Designing a Nanobody Against an Omnitrophica Fic Family Protein

The target is a Fic family protein from an Omnitrophica bacterium, and the sequence shown may be one domain of it. The binder is a nanobody, a single antibody domain that reaches its target mainly through three loops, CDR1, CDR2 and CDR3. Every structure and binding effect described here is inferred by computation; none has been observed in an experiment. Residues are numbered sequentially along each chain as shown.

Target sequence: MELHKIVLYNFNNKLPGKYRTGYVNLTNTEVQLPSAQMVPIRMKTLLTNINNYGSNPIKKIASDHYEFETIHPFFDGNGRIGRLITNTQLLSKGFPPALIRVEDQYTYYLALSKGDLGNFRMMAQMLSEGILKGYQLMK
Starting design: QVQLQESGGGLVQAGGSLRLSCAASGNNFRFYDFGWYRQAPGKEREFVAGIRVITTKYADSVKGRFTISRDNAKNTVYLQMNSLKPEDTAVYYCAARRYLSAEAYWGQGTQVTVSS

The two are predicted to dock like this:
Amino acid sequence: MELHKIVLYNFNNKLPGKYRTGYVNLTNTEVQLPSAQMVPIRMKTLLTNINNYGSNPIKKIASDHYEFETIHPFFDGNGRIGRLITNTQLLSKGFPPALIRVEDQYTYYLALSKGDLGNFRMMAQMLSEGILKGYQLMK
Amino acid sequence: QVQLQESGGGLVQAGGSLRLSCAASGNNFRFYDFGWYRQAPGKEREFVAGIRVITTKYADSVKGRFTISRDNAKNTVYLQMNSLKPEDTAVYYCAARRYLSAEAYWGQGTQVTVSS
Repeated sequence: MELHKIVLYNFNNKLPGKYRTGYVNLTNTEVQLPSAQMVPIRMKTLLTNINNYGSNPIKKIASDHYEFETIHPFFDGNGRIGRLITNTQLLSKGFPPALIRVEDQYTYYLALSKGDLGNFRMMAQMLSEGILKGYQLMK
Repeated sequence: QVQLQESGGGLVQAGGSLRLSCAASGNNFRFYDFGWYRQAPGKEREFVAGIRVITTKYADSVKGRFTISRDNAKNTVYLQMNSLKPEDTAVYYCAARRYLSAEAYWGQGTQVTVSS
């Protein structure tokens, strides 16, 4: 079973993966992260629209990745799960998984930070570059 | 992990200025989001200002008067406080969180007292 299907199954059935029931150990999370009460609501919206790509699938996938990481729905593992969701979306559109290497970690953080301003161009560029690296490895 | 130590608090007259510093020890300073929070006696701790890589955010009560900044070479976050008012009197705390992490770190706080 693909990890994406396991994640979606948990969201739909509220099975062994539980959303956080409190703030992630920050009294300031009211400013940066949704309250625990809002997590199921925002996740439902994200998941309802997760396969609705429109005319620019890469940009939509970048925006969804930002939204997932911003919701921060679990106590742990959000980065890994977010990347798995993103790569499942890419595969469903006929792309290889995007390769984001450890040396790209700061660029990735910067791209997430630009999403705070509604700018997903840098994230989409990282995904596109990662897709090209994926094609090269497939040859 | 990071350890935080605030400094620069003190007593100042209304209309005056102070600059708070938050020295961070530990690795990977540039991967952390930082914030300043304050708590007045008998009140809940409230957000003052936050800084990520390229974005800053301010509570409405301090916009235009306070400026948050960071110096990655010195592993230090600053809060420049201008046009201080008696209602700014509080203990000011520095906080840090690594992006995509549940780990949050707090300093011990520094007292700011603004006299009328």

In its modelled pose, the starting design sits against a helical stretch of the target, Q105 to L117, and a nearby loop region around V24 to V31. From CDR1, binder F31 rests on target Q105 and Y106, and binder D33 hydrogen-bonds to target Y109. From CDR2, binder R52 forms a salt bridge with target D116, while V53 and I54 lie on target L110 and S113. From CDR3, binder Y99 and L100 cover target Y108 and L112, and R97 rests on target L26.

In each design below, one or two swaps are made in the parent, the best design so far. The first parent is the starting design. Before reading each result, try to predict it.

1. What happens when a CDR3 aromatic grows larger and its neighbour gains an amide? The design is Y99->W/S101->N. In the parent, binder Y99 packs against target Y108, Y109 and L112, while S101 only brushes target H72. Result: predicted affinity is lower, and the parent stays the starting design. W99 keeps target Y109 and L112 but loses Y108, and N101 touches H72 as lightly as before. The pose also shifts, and binder R97 and L100 lose packing. The bulkier W may fit this patch less well, but the two swaps came together, so neither can be blamed alone.

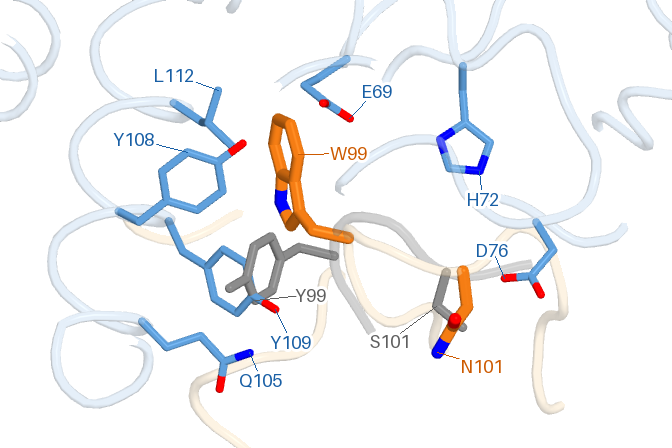
Close-up of Y99->W/S101->N, with the old side chains in gray, the new ones in orange and target residues, including Y108, Y109 and L112, in blue. The close-ups each come from a single predicted structure, whose polar contacts are dashed; the text goes by what most predictions agree on, which may be fewer bonds.

2. Can a residue with no lasting contact of its own still matter? The design is R98->H, in CDR3. Binder R98 has no steady target contact in the parent. Result: predicted affinity is higher, and R98->H is carried forward. H98 makes no steady contact either, so its own contacts don't explain the gain. The pose shifts, however: the backbones of binder Y32 and D33 now hydrogen-bond to target Y109, and that of I54 to target S113. These bonds may contribute, even though some CDR3 packing is lost.

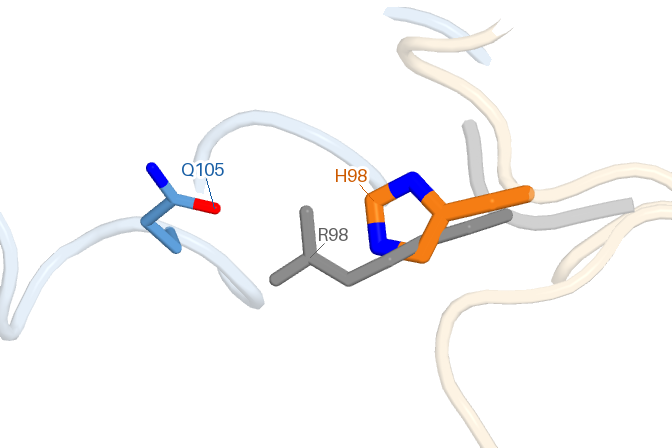
Close-up of R98->H, with target Q105 drawn.

3. Does it matter how a greasy side chain branches? The design is L100->I, in CDR3. Binder L100 lightly touches target H72 and Q105 in the parent. Result: predicted affinity is lower, and the parent is unchanged. I100 still grazes H72 but no longer reaches Q105. Elsewhere, binder Y99 loses a hydrogen bond to target Q105, and framework residue Y37 gains packing on target L26. L and I are equally large and greasy, so the different branching may be what this spot disfavours, though the contacts don't settle it.

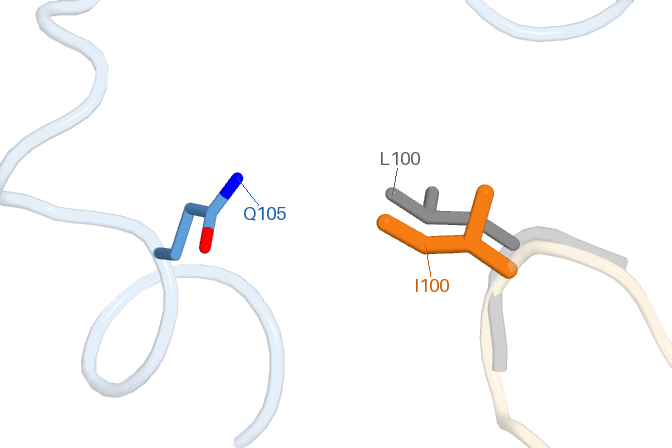
Close-up of L100->I, with target Q105 drawn.

4. Would more bulk at both ends of CDR3 help? The design is A96->Y/A104->L. In the parent, binder A96 has no steady target contact and A104 only grazes target N25. Result: predicted affinity is lower, and the parent is unchanged. Y96 finds no steady contact, and L104 merely grazes target L26. Meanwhile, the backbone hydrogen bond from binder D33 to target Y109 and the Y99 bond to target Q105 both disappear. The added bulk may disturb the fit without earning contacts of its own, but the two swaps can't be separated.

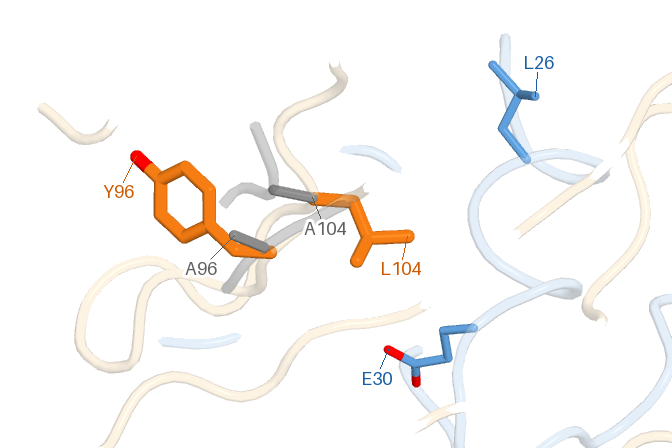
Close-up of A96->Y/A104->L, with the old binder laid onto the new pose and target L26 and E30 drawn.

5. Can an aromatic ring stand in for a long, charged side chain? The design is R97->Y, in CDR3. Binder R97 packs on target L33 in the parent. Result: predicted affinity is far lower, and the parent is unchanged. The model gives no trustworthy placement for this design, so there are no new contacts to compare. Y lacks the positive charge and flexible length of R, and that may be the cost.

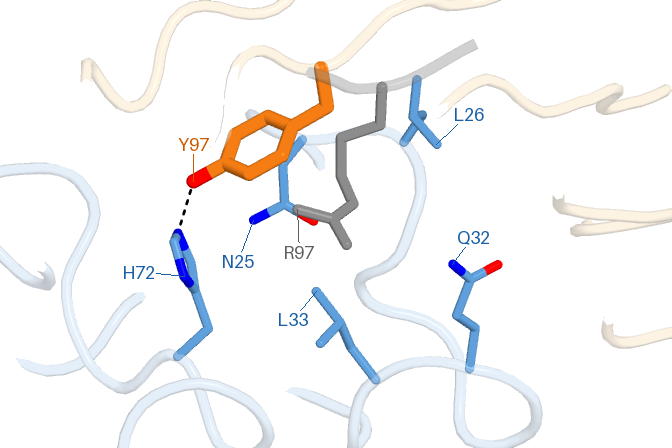
Close-up of R97->Y, with target residues including L26, Q32, L33 and H72 drawn.

6. What if the same exchange is made in CDR2? The design is R52->Y. In the parent, binder R52 packs on target Y109 and S113 and forms a salt bridge with target D116. Result: predicted affinity is far lower, and the parent is unchanged. Again the modelled pose is too uncertain to read contacts from. Y carries no positive charge, so it can't form a salt bridge with the negative D116, which is a likely reason for the loss.

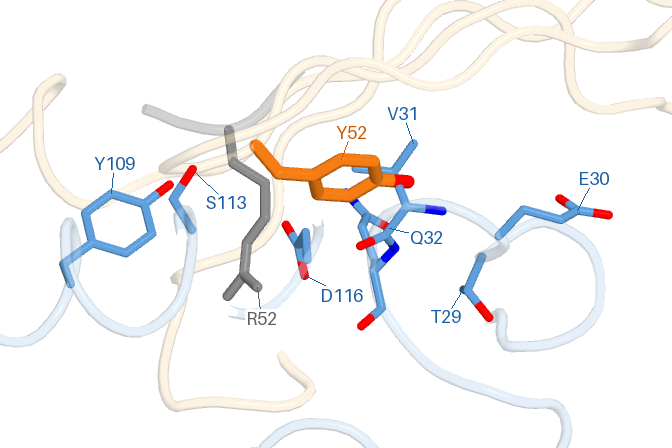
Close-up of R52->Y, with the variant laid onto the earlier design's pose and target residues including Y109, S113 and D116 drawn.

7. How does the interface take a change of character in two loops at once? The design is D33->M/R97->D. In the parent, binder D33 in CDR1 hydrogen-bonds to target Y109 through both its backbone and its side chain, and R97 in CDR3 packs on target L33. Result: predicted affinity is far lower, and the parent is unchanged. No reliable pose emerges. The side chain of M can't replace D33's hydrogen bond, and D reverses the charge at position 97. Either could hurt, and this design doesn't show which matters more.

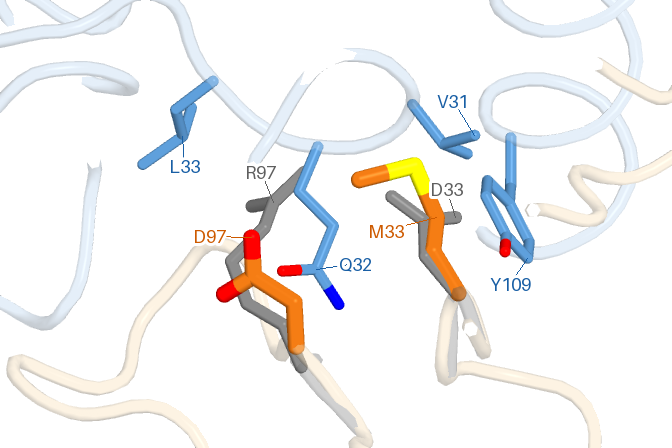
Close-up of D33->M/R97->D, with the variant laid onto the earlier design's pose and target residues including L33 and Y109 drawn.

8. Can a greasy contact in CDR2 be trimmed while a CDR3 neighbour becomes greasier? The design is I54->V/S101->I. In the parent, binder I54 packs on target L110, S113 and K114, and its backbone hydrogen-bonds to S113. Binder S101 lightly touches target L33 and H72. Result: predicted affinity is lower, and the parent is unchanged. V54 keeps only the packing on L110, while I101 has the same light touches as S101. The smaller V probably covers less of the helix, though the paired swap leaves some doubt.

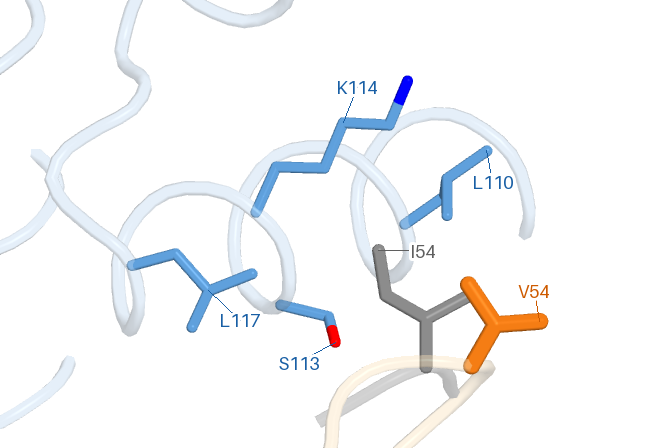
Close-up of I54->V, with target L110, S113, K114 and L117 drawn.

9. What is the hydroxyl group at position 99 worth? The design is Y99->F, in CDR3. In the parent, binder Y99 hydrogen-bonds to target Q105 and packs on target Y108, Y109 and L112. Result: predicted affinity is higher, and Y99->F joins R98->H in the parent. F99 gives up the hydrogen bond but packs on Q105 as well as on the same three residues. In this largely aromatic and greasy patch, a ring without a polar group may simply suit better.

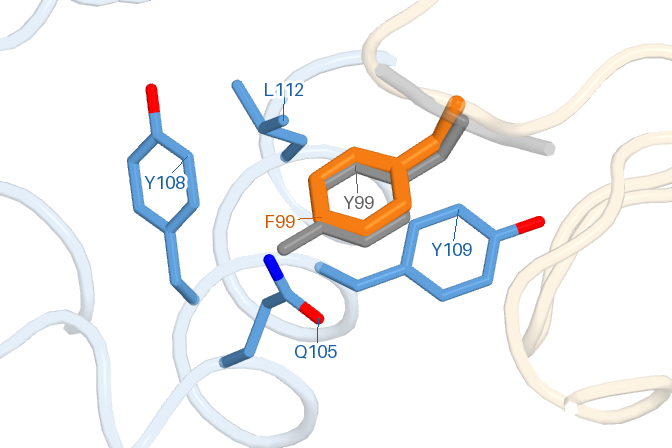
Close-up of Y99->F, with target Q105, Y108, Y109 and L112 drawn.

10. Will a shorter polar side chain do at position 97? The design is R97->N. In the parent, binder R97 packs on target V31 and L33, and its side chain hydrogen-bonds to the backbone of V31. Result: predicted affinity is lower, and the parent is unchanged. N97 keeps no steady contact with the target. It is polar but shorter and uncharged, so it probably can't reach what R97 reached.

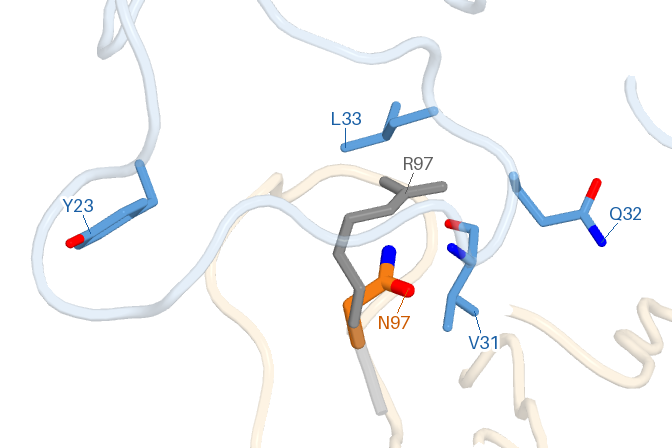
Close-up of R97->N, with target Y23, V31, Q32 and L33 drawn.

11. What does S101->N do on its own? In the parent, binder S101, in CDR3, lightly touches target L33 and H72. Result: predicted affinity is essentially unchanged, and the parent stays as it was. N101 makes the same light touches, and binder R52 gains packing on target Y109. Exchanging one small polar residue for another probably matters little where contact is this slight.

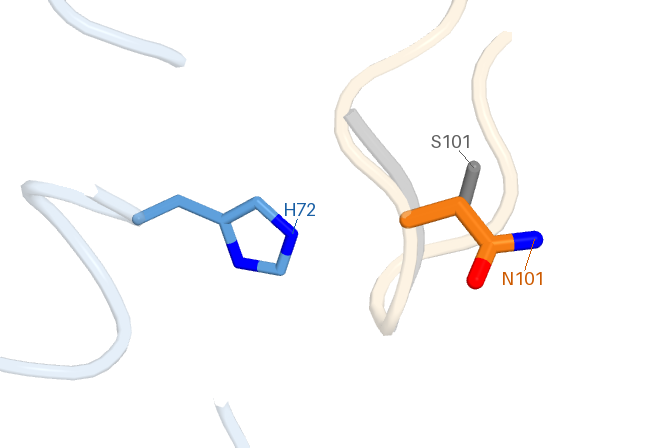
Close-up of S101->N, with target H72 drawn.

12. Can two very small residues take on some bulk? The design is G50->T/A102->V. In the parent, binder G50, in CDR2, just touches target Q32, and the backbone of A102, in CDR3, hydrogen-bonds to target H72. Result: predicted affinity is higher, and both swaps join the parent. T50 still only touches Q32. V102 trades the backbone bond for packing on target F75, a greasy match that may help. Binder R52 also gains packing on target Y109 and S113, while F99 loses its packing on Q105. The gain belongs to the pair, since neither swap was tried alone.

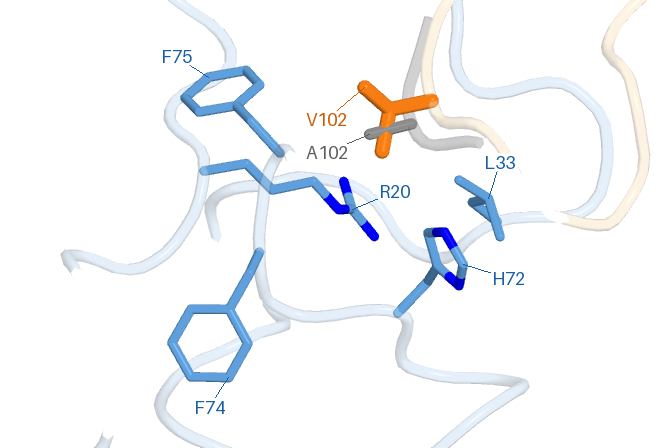
Close-up of A102->V, with target R20, L33, H72, F74 and F75 drawn.

13. Does S101->N behave differently beside V102? The parent has changed, but binder S101 still only skims target L33 and H72. Result: predicted affinity is again about the same, and the parent is unchanged. N101 repeats those light touches. Nearby, F99 regains packing on target Q105 and V102 adds packing on target R20, yet neither brings a predicted gain. The position appears tolerant of this small polar exchange.

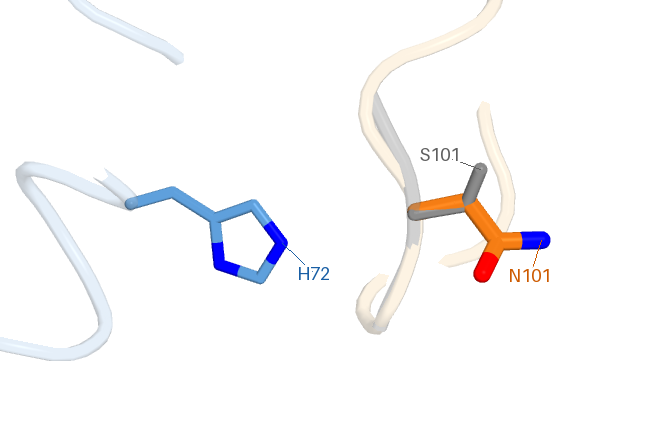
Close-up of S101->N in the newer parent, with target H72 drawn.

14. Could a greasy residue replace R97 if its neighbour became smaller? The design is R97->L/S101->G. In the parent, binder R97 packs on target V31 and L33 and its side chain hydrogen-bonds to the V31 backbone, while S101 lightly touches L33 and H72. Result: predicted affinity is far lower, and the parent is unchanged. L97 only grazes L33, and G101 only grazes H72. The L100 backbone also loses a hydrogen bond to H72. L can't supply the charge or hydrogen bonding of R, a likely part of the loss, though G101 may add to it.

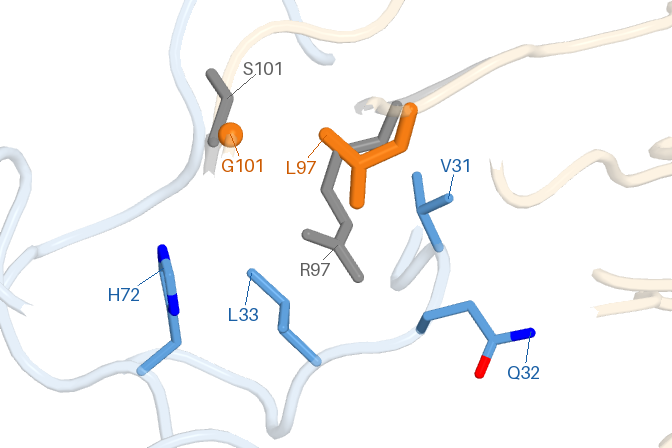
Close-up of R97->L/S101->G, with target V31, Q32, L33 and H72 drawn.

15. Is the extra methyl group of T needed at position 55? The design is T55->S, in CDR2. In the parent, binder T55 hydrogen-bonds to target S113 and D116 and packs on D116 and L117. Result: predicted affinity is about the same, and the parent is unchanged. S55 keeps all these partners, and the backbone of binder V53 gains a hydrogen bond to S113. S retains the hydroxyl group of T, which probably explains why so little changes.

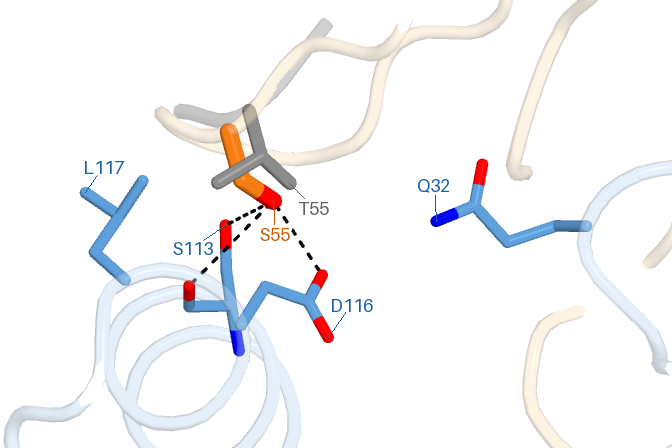
Close-up of T55->S, with target Q32, S113, D116 and L117 drawn.

The best design overall is therefore the starting design with G50->T, R98->H, Y99->F and A102->V. Its predicted affinity is far higher than that of the starting design, and its modelled interface is held with moderate confidence.

Final design: QVQLQESGGGLVQAGGSLRLSCAASGNNFRFYDFGWYRQAPGKEREFVATIRVITTKYADSVKGRFTISRDNAKNTVYLQMNSLKPEDTAVYYCAARHFLSVEAYWGQGTQVTVSS

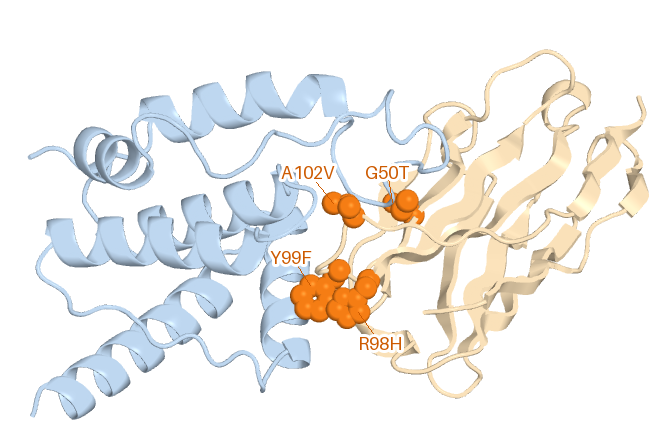
The whole final complex, with the target in pale blue, the binder in pale orange and the side chains that differ from the start shown as orange spheres.

What this target wants from a binder, as far as the predictions go, is a mix of well-placed charge and greasy packing. They favor R at position 52, where it can pair with target D116, and R at position 97, where it reaches target V31 and L33. Every replacement tried at 97 lowers predicted affinity, whether aromatic, acidic, short and polar, or greasy, although the acidic and greasy ones came with a second swap.

At position 99, the predictions favor a flat aromatic ring without a hydroxyl, set against target Y108, Y109 and L112. W looks less suitable, and since S101->N is neutral in later parents, W99 is the likelier source of that earlier loss. Position 100 favors L over I. I54 seems to suit the helix around L110 and S113 better than V, and D33 seems worth keeping for its bonds to Y109, but both lessons come from paired swaps. Position 55 accepts T or S, both of which carry a hydroxyl.

H98 is favored without a clear contact to explain it, and T50 and V102 are favored as a pair. Position 101 tolerates S or N. The predictions advise against removing the charge at 52 or 97, and against adding bulk at 96 and 104 together.